# Fitting a minibinder to a YorD domain protein

A leucine jutted from a helix of the target, right where several strands of the starting minibinder came together. The target was a bacteriophage SP-beta YorD domain-containing protein from Schleiferilactobacillus harbinensis, possibly just one domain of it.

Target sequence: MAETDTYKQVFMTYPVQQQDGNFYHIDYVPQYVPVEYPKTTDPIPSELQGKIPKYDWQTSEWIDSQIDPTTAAITALQANAALLMAQFSMIKSTLTGLQKQVASLTNPATTTTTKEA

Starting binder, 72 residues: SDYEYAASEHYNVVFFDAERRRWNVIIGLRIVTFDVRTGELTERPISPEERRRLIRDAVRNNPNVYLYPALQ

Predicted structure:
């Protein structure tokens, strides 16, 4: 009995949306592990099916975040796209800077007429 | 706390400013903004202190803050 661990589902709760648009992620811990803030074993109530649940630590219950699930999925995709666009913008800026560094190493002031011909 | 964890440079932070209609993307010590109406993009450097302040304000005021593990 003590040698066989059983696991319980816990919810790691967050005040902000994670990458998937949720305010939680699911984890599993041994049954004997105490669970306290910011984790809860409180199950998500069935009336929140189809909603985006968020855990309210003042009342110790799951509430409807009032975020439409379709909107949450779209917004999460938009956030990921914004990240990719920002990363591409920074790559372009870096590349432009490197191109200027390479150009300055060619010393164009000493080869103005001959090189351009 | 959650905002102190998000403030570390281990995370890229993305949030939408609904009032200004802009996505904000914090990567290391830079912030990139996208205006969703015009498509305008701006990029500027930020200090570590400004990074922490921007993230704290975003988390406090906005339920739409996303954390992405940063690449090294």
């Amino acid at each position: 009995m003590a040698e066989t661990d059983t696991y319980k589902q816990v919810f790691m709760t967050y005040p902000v949306q994670q990458q998937d648009g949720n305010f939680y992620h699911i984890d599993y811990v041994p049954q004997y592990v105490p669970v306290e803030y910011p984790k809860t074993t409180d199950p998500i109530p069935s009336e929140l099916q189809g909603k985006i649940p968020k855990y309210d630590w003042q009342t110790s219950e799951w509430i409807d975040s009032q975020i439409d699930p379709t909107t949450a999925a779209i917004t999460a995709l938009q956030a990921n796209a914004a990240l990719l666009m920002a990363q591409f913008s920074m790559i372009k800026s870096t590349l432009t800077g490197l191109q200027k560094q390479v150009a300055s190493l060619t010393n164009p002031a000493t080869t103005t007429t001959t090189k351009e011909a | 706390s959650d905002y102190e964890y998000a403030a570390s440079e281990h995370y890229n932070v993305v949030f939408f400013d609904a009032e200004r209609r802009r996505w904000n993307v914090i990567i290391g010590l830079r912030i990139v903004t996208f205006d969703v109406r015009t498509g305008e993009l701006t990029e500027r450097p930020i200090s570590p202190e400004e990074r922490r302040r921007l993230i704290r304000d975003a988390v406090r005021n906005n339920p739409n803050v996303y954390l992405y593990p940063a690449l090294q």

That leucine was Leu83. The binder's sheet covered the target helix from Thr75 to Met90 and also met a target loop around Val16 and Gln17. All structures and binding effects here were model predictions, and experiments might show something different.

Each trial mutated the binder, starting from the baseline, the best design up to that point.

## Histidine in place of Tyr66, phenylalanine in place of Tyr68

This pair was predicted to strengthen binding and became the baseline. Both positions, on the binder's fifth strand, gave up hydrogen bonds, to the target's Gln17 and Asn80 respectively. They kept their packing, however, and Phe68 added target Ala79. Binder Leu67 also gained a backbone hydrogen bond with target Gln19, suggesting that the smaller rings let the strand settle against the loop.

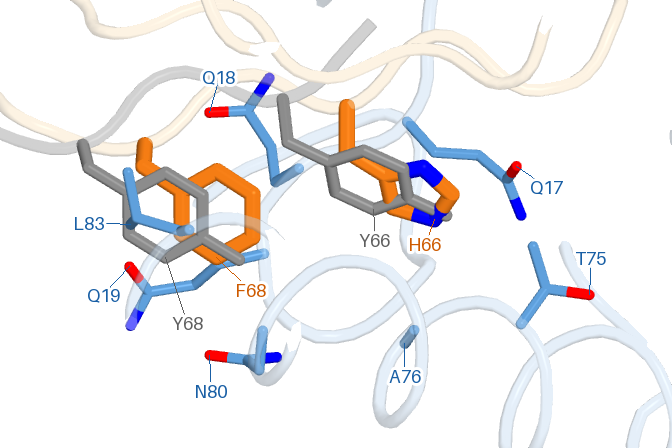
His66 and Phe68 near target Gln17, Gln19 and Leu83, with old side chains gray, new ones orange and target residues blue. Each close-up shows one of several predicted models, with close polar atoms joined by dashes; the discussion ignores those that don't recur across predictions.

## Lysine in place of Glu43, asparagine in place of His66

Together, these were predicted to weaken binding sharply. Lys43, on the fourth strand, hydrogen-bonded to the target's Ser89 and Ser93 but left Met90. Asn66 kept only target Ala79, losing Gln17, Thr75 and Ala76, and binder Leu67 lost its backbone bond to Gln17. Either mutation could have been responsible.

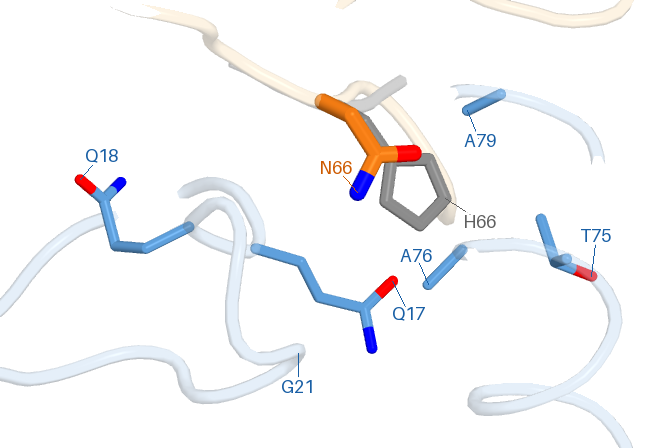
Asparagine in place of His66, near target Gln17, Thr75 and Ala79.

## Arginine in place of Phe34

The mutation was predicted to be damaging. Arginine still lay against the target's Met85 from the third strand, but binder Leu41 lost target Ser89. A charged side chain was probably a poorer partner for greasy methionine.

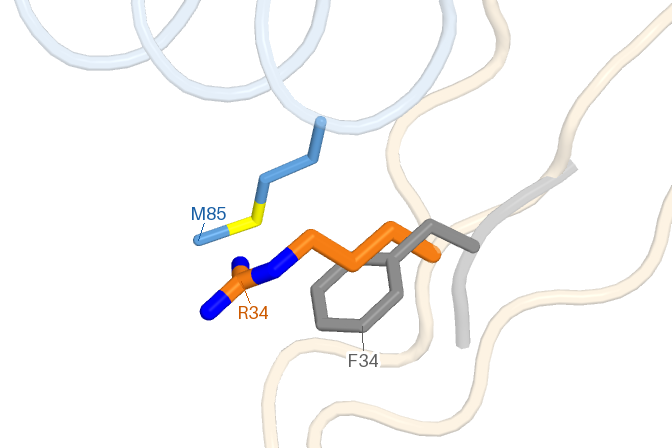
Arginine in place of Phe34, beside target Met85.

## Alanine in place of His66, tyrosine in place of Leu71

Binding was predicted to weaken. Alanine only grazed the target's Gln17 and Ala79, whereas histidine had bridged loop and helix. Position 71, in a binder loop, made no lasting contact either way, making the missing ring the likelier cause.

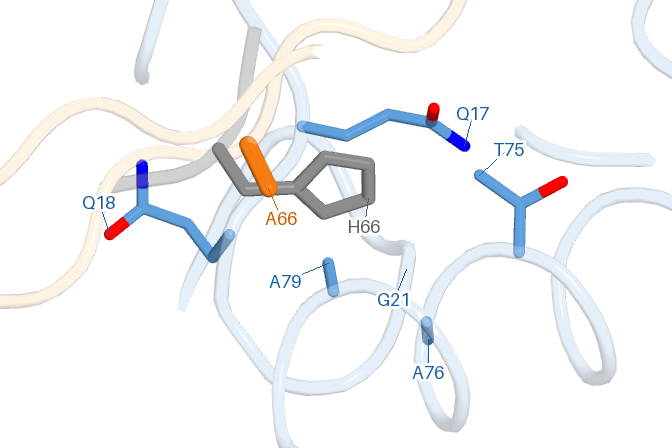
Alanine in place of His66, near target Gln17, Thr75 and Ala79.

## Valine in place of Ala6, leucine in place of Val59

These mutations were predicted to be advantageous, and both were carried forward. Val6, on the first helix, reached the target's Pro15, where alanine had made no steady contact. Leu59, on the second helix, stayed against target Val16. Binder Tyr5 and Tyr11 picked up target Met12 and Tyr14, respectively, so a little extra hydrophobic bulk seemed to improve the fit here.

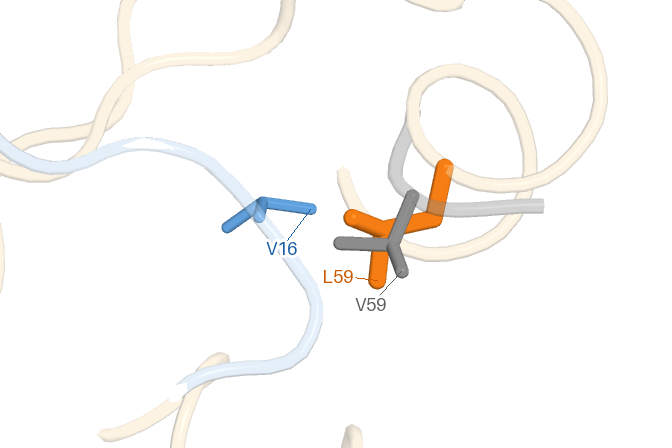
Leucine in place of Val59, beside target Val16.

## Phenylalanine in place of Leu67

This was predicted to weaken binding. Leucine had nestled against the target's Tyr14 and Val16 while its backbone bonded to Gln17 and Gln19. Phenylalanine kept only Val16 and Gln17, perhaps because its rigid ring disturbed the strand pairing.

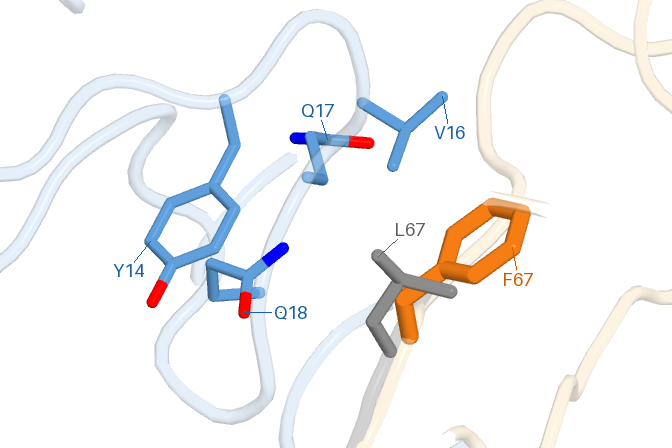
Phenylalanine in place of Leu67, near target Tyr14, Val16 and Gln17.

## Phenylalanine in place of both Ile27 and Leu59

The combination was predicted to be severely damaging, and no reliable complex emerged. Ile27, on the second strand, had fitted against the target's Leu83, Ala86 and Met90, and Leu59 against Val16. Crowding at either site was plausible, but there were no dependable contacts to check.

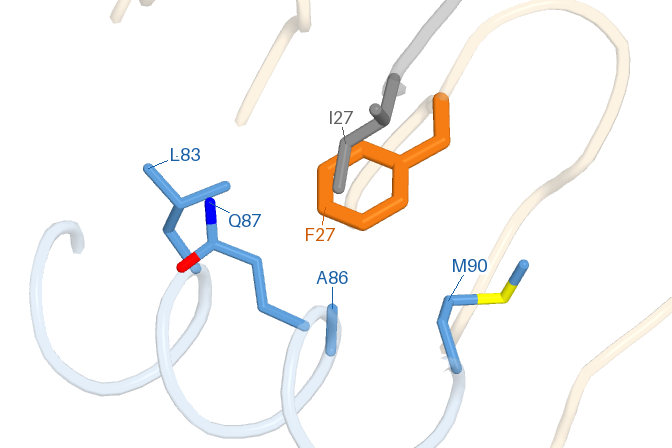
Phenylalanine in place of Ile27, with target Leu83, Ala86 and Met90.

## Methionine in place of Phe68

Methionine was predicted to be tolerated, with no clear gain, so Phe68 stayed. It covered the same target residues, Gln19, Ala79, Asn80 and Leu83, suggesting that a flexible nonpolar chain could stand in for the ring.

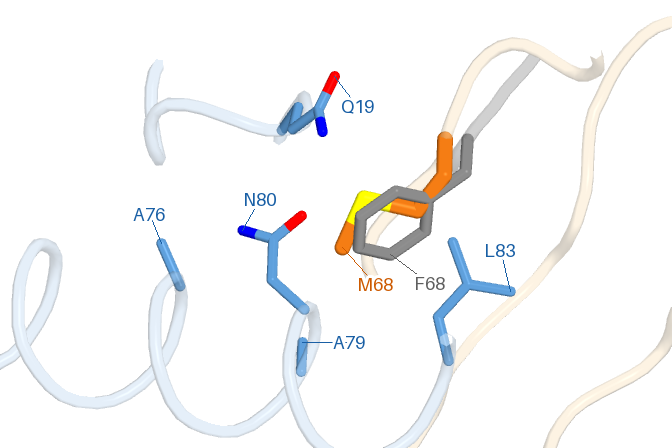
Methionine in place of Phe68, near target Gln19, Ala79, Asn80 and Leu83.

## Methionine in place of Tyr11, aspartate in place of Glu43

The pair was predicted to weaken binding. On the first strand, Met11 lost tyrosine's packing and hydrogen bond with the target's Tyr14. The shorter Asp43 lost glutamate's bond to target Ser89 and merely brushed Met90. Both losses may have mattered.

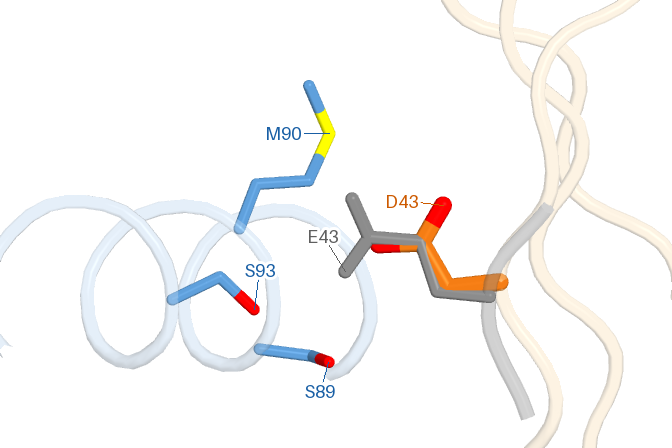
Aspartate in place of Glu43, near target Ser89, Met90 and Ser93.

## Tyrosine in place of Glu43, methionine in place of Phe68

Here the predicted damage was large. Met68 again held its contacts, but Tyr43 lost the hydrogen bond to the target's Ser89, and binder Leu41 slipped off that serine too. Since Met68 alone had been tolerated, tyrosine was the likely cause.

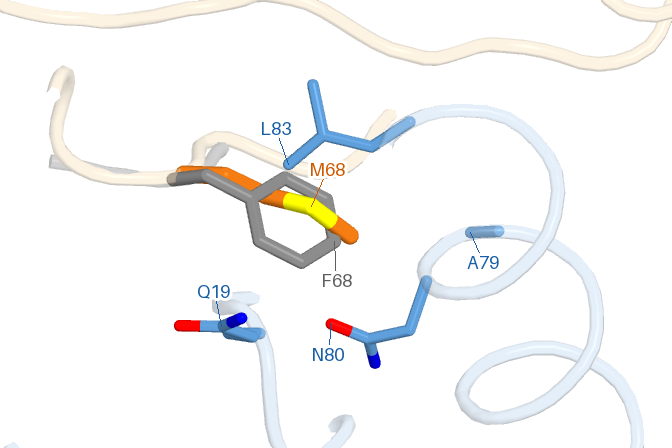
Methionine in place of Phe68, against target Gln19, Asn80 and Leu83.

## Phenylalanine in place of both Tyr5 and Tyr11

Removing both hydroxyls was predicted to be tolerated, and the baseline stood. Hydrogen bonds to the target's Thr13 backbone and Tyr14 disappeared, as did contact with Pro38. Both rings still touched target Tyr14, and Phe5 kept Met12, so packing apparently mattered more than those bonds.

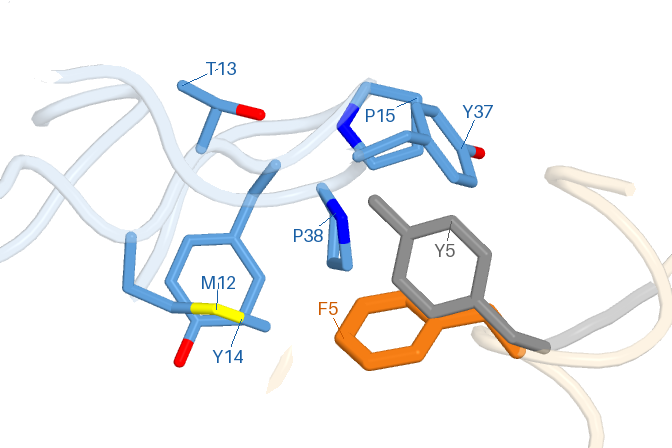
Phenylalanine in place of Tyr5, near target Met12, Thr13 and Tyr14.

## Proline in place of Asn62

Proline was predicted to strengthen binding and joined the baseline. This binder loop position went from no steady contact to a faint touch on the target's Val16, too little to explain the gain. Proline may have stiffened the loop leading into the fifth strand.

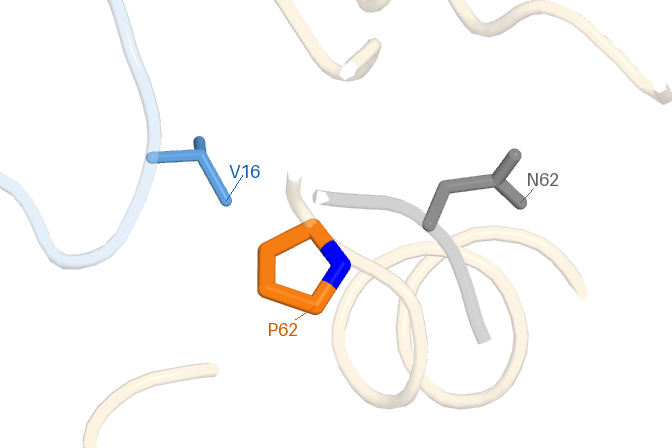
Proline in place of Asn62 near target Val16, with the old binder laid onto the new pose.

## Alanine in place of Val6

This reversal was predicted to be damaging. Contact with the target's Pro15 vanished, and binder Val65 lost its backbone bond to target Gln17. Tested alone, the mutation supported a contribution from Val6 to the earlier paired gain.

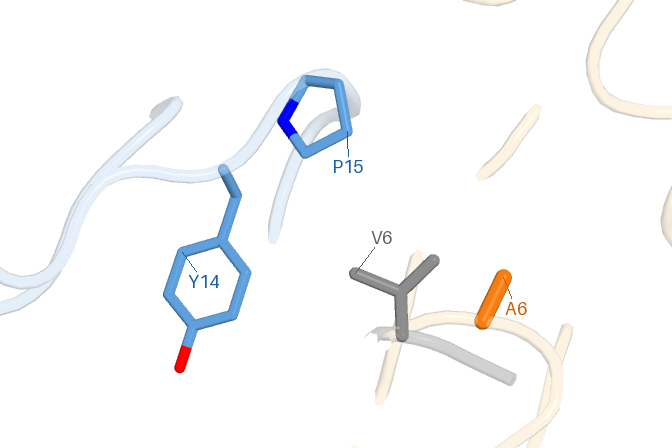
Alanine in place of Val6, near target Tyr14 and Pro15.

## Phenylalanine in place of His66, tyrosine in place of Phe68

These were predicted to weaken binding greatly. Phe66 touched the same target residues as histidine, while Tyr68 regained its hydrogen bond to the target's Asn80 backbone but lost Ala79. Farther away, binder Glu43 lost its bond to target Ser93. The contacts did not readily explain so large a drop.

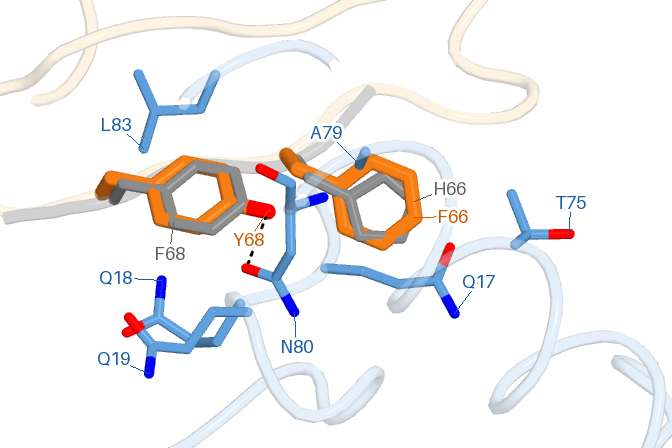
Phe66 and Tyr68 replacing His66 and Phe68, near target Gln17, Ala79 and Asn80.

## Phenylalanine in place of Val6, tyrosine in place of Glu43

The pair was predicted to be highly damaging, leaving no trustworthy binding arrangement. In the baseline, Val6 had touched the target's Pro15, while Glu43 lay against Met90 and bonded to Ser93. Tyr43 was already suspect, so the effect of Phe6 remained unclear.

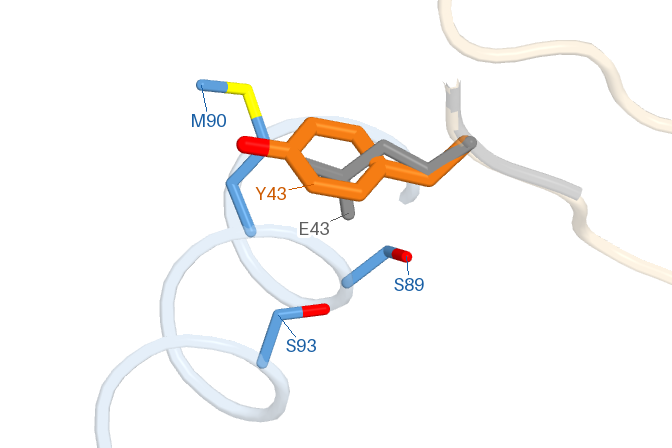
Tyrosine in place of Glu43 near target Ser89, Met90 and Ser93, with the variant laid onto the earlier pose.

## Valine in place of Tyr11

Valine alone was predicted to weaken binding drastically. It lost hold of the target's Tyr14, and binder Tyr5 and Val65 lost their bonds to target Thr13 and Gln17. With the methionine and phenylalanine variants, this suggested that an aromatic ring here helped brace the target loop.

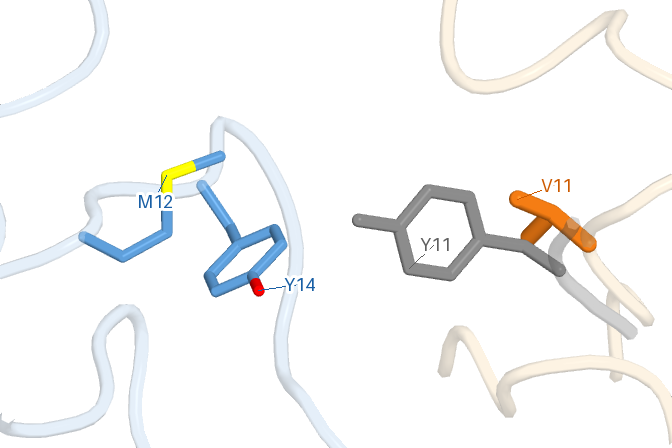
Valine in place of Tyr11, near target Met12 and Tyr14.

## Tyrosine in place of Leu41, tryptophan in place of Phe68

Enlarging both residues was predicted to be very damaging. On the fourth strand, Tyr41 kept the target's Ser89 and added Met85, while Trp68 exchanged target Asn80 for Gln18. One or both rings may have been too bulky to sit comfortably.

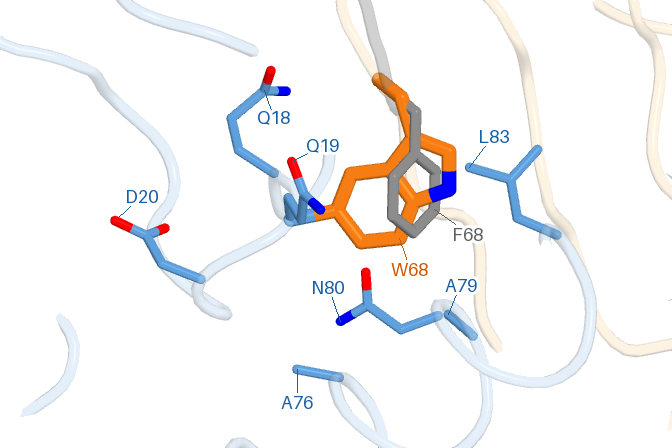
Tryptophan in place of Phe68, near target Gln18, Gln19 and Leu83.

## Proline in place of Asn12, tyrosine in place of Phe68

Binding was predicted to weaken steeply. Pro12 still touched the target's Leu83, and Tyr68 again traded Ala79 for hydrogen bonding to Asn80. Binder Tyr5 lost target Thr13 and Pro38, and Val6 lost Pro15. Proline, lacking a backbone hydrogen donor, may have distorted the first strand, though its effect was not isolated.

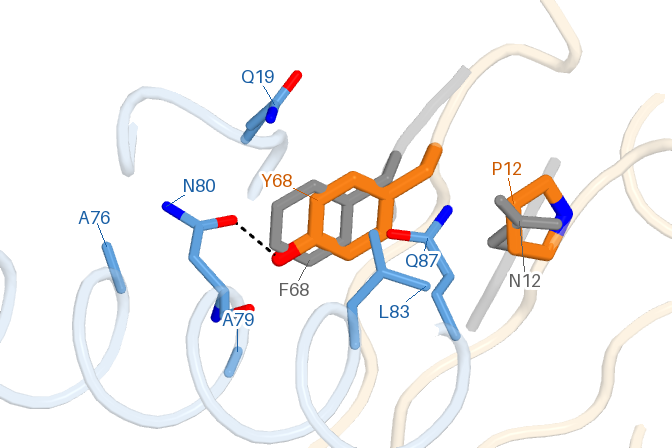
Tyr68 and Pro12 replacing Phe68 and Asn12, near target Ala79, Asn80 and Leu83.

## What the predictions favored

The best design came from the Pro62 trial and carried Val6, Leu59, Pro62, His66 and Phe68. It was predicted to bind far better than the start, with a confidently modelled interface.

Final binder: SDYEYVASEHYNVVFFDAERRRWNVIIGLRIVTFDVRTGELTERPISPEERRRLIRDALRNPPNVHLFPALQ

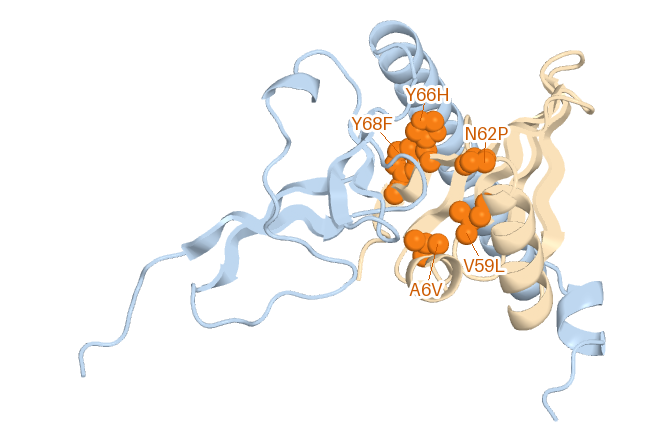
The final complex, target pale blue and binder pale orange, with side chains that differ from the start as orange spheres.

Along the target helix, the predictions favored mostly nonpolar cover from binder Trp23, Val25, Ile27, Val32 and Phe34, with glutamate at 43 near the target's serines. Between helix and loop, they favored histidine at 66 and phenylalanine or methionine at 68, although alternatives to His66 were only tested in pairs.

At the target loop, they favored binder Val65 and Leu67 pairing backbone to backbone, an aromatic residue at 11 against target Tyr14, valine at 6 against Pro15, and Leu59 and Pro62 near Val16.

They argued against arginine at 34, phenylalanine at 67, and smaller residues at 6 or 11. With less certainty, they also discouraged tyrosine at 43 or 68 and added bulk at 27, 41, 59 or 68. Snug packing and intact backbone pairing appeared to count for more than extra side-chain hydrogen bonds.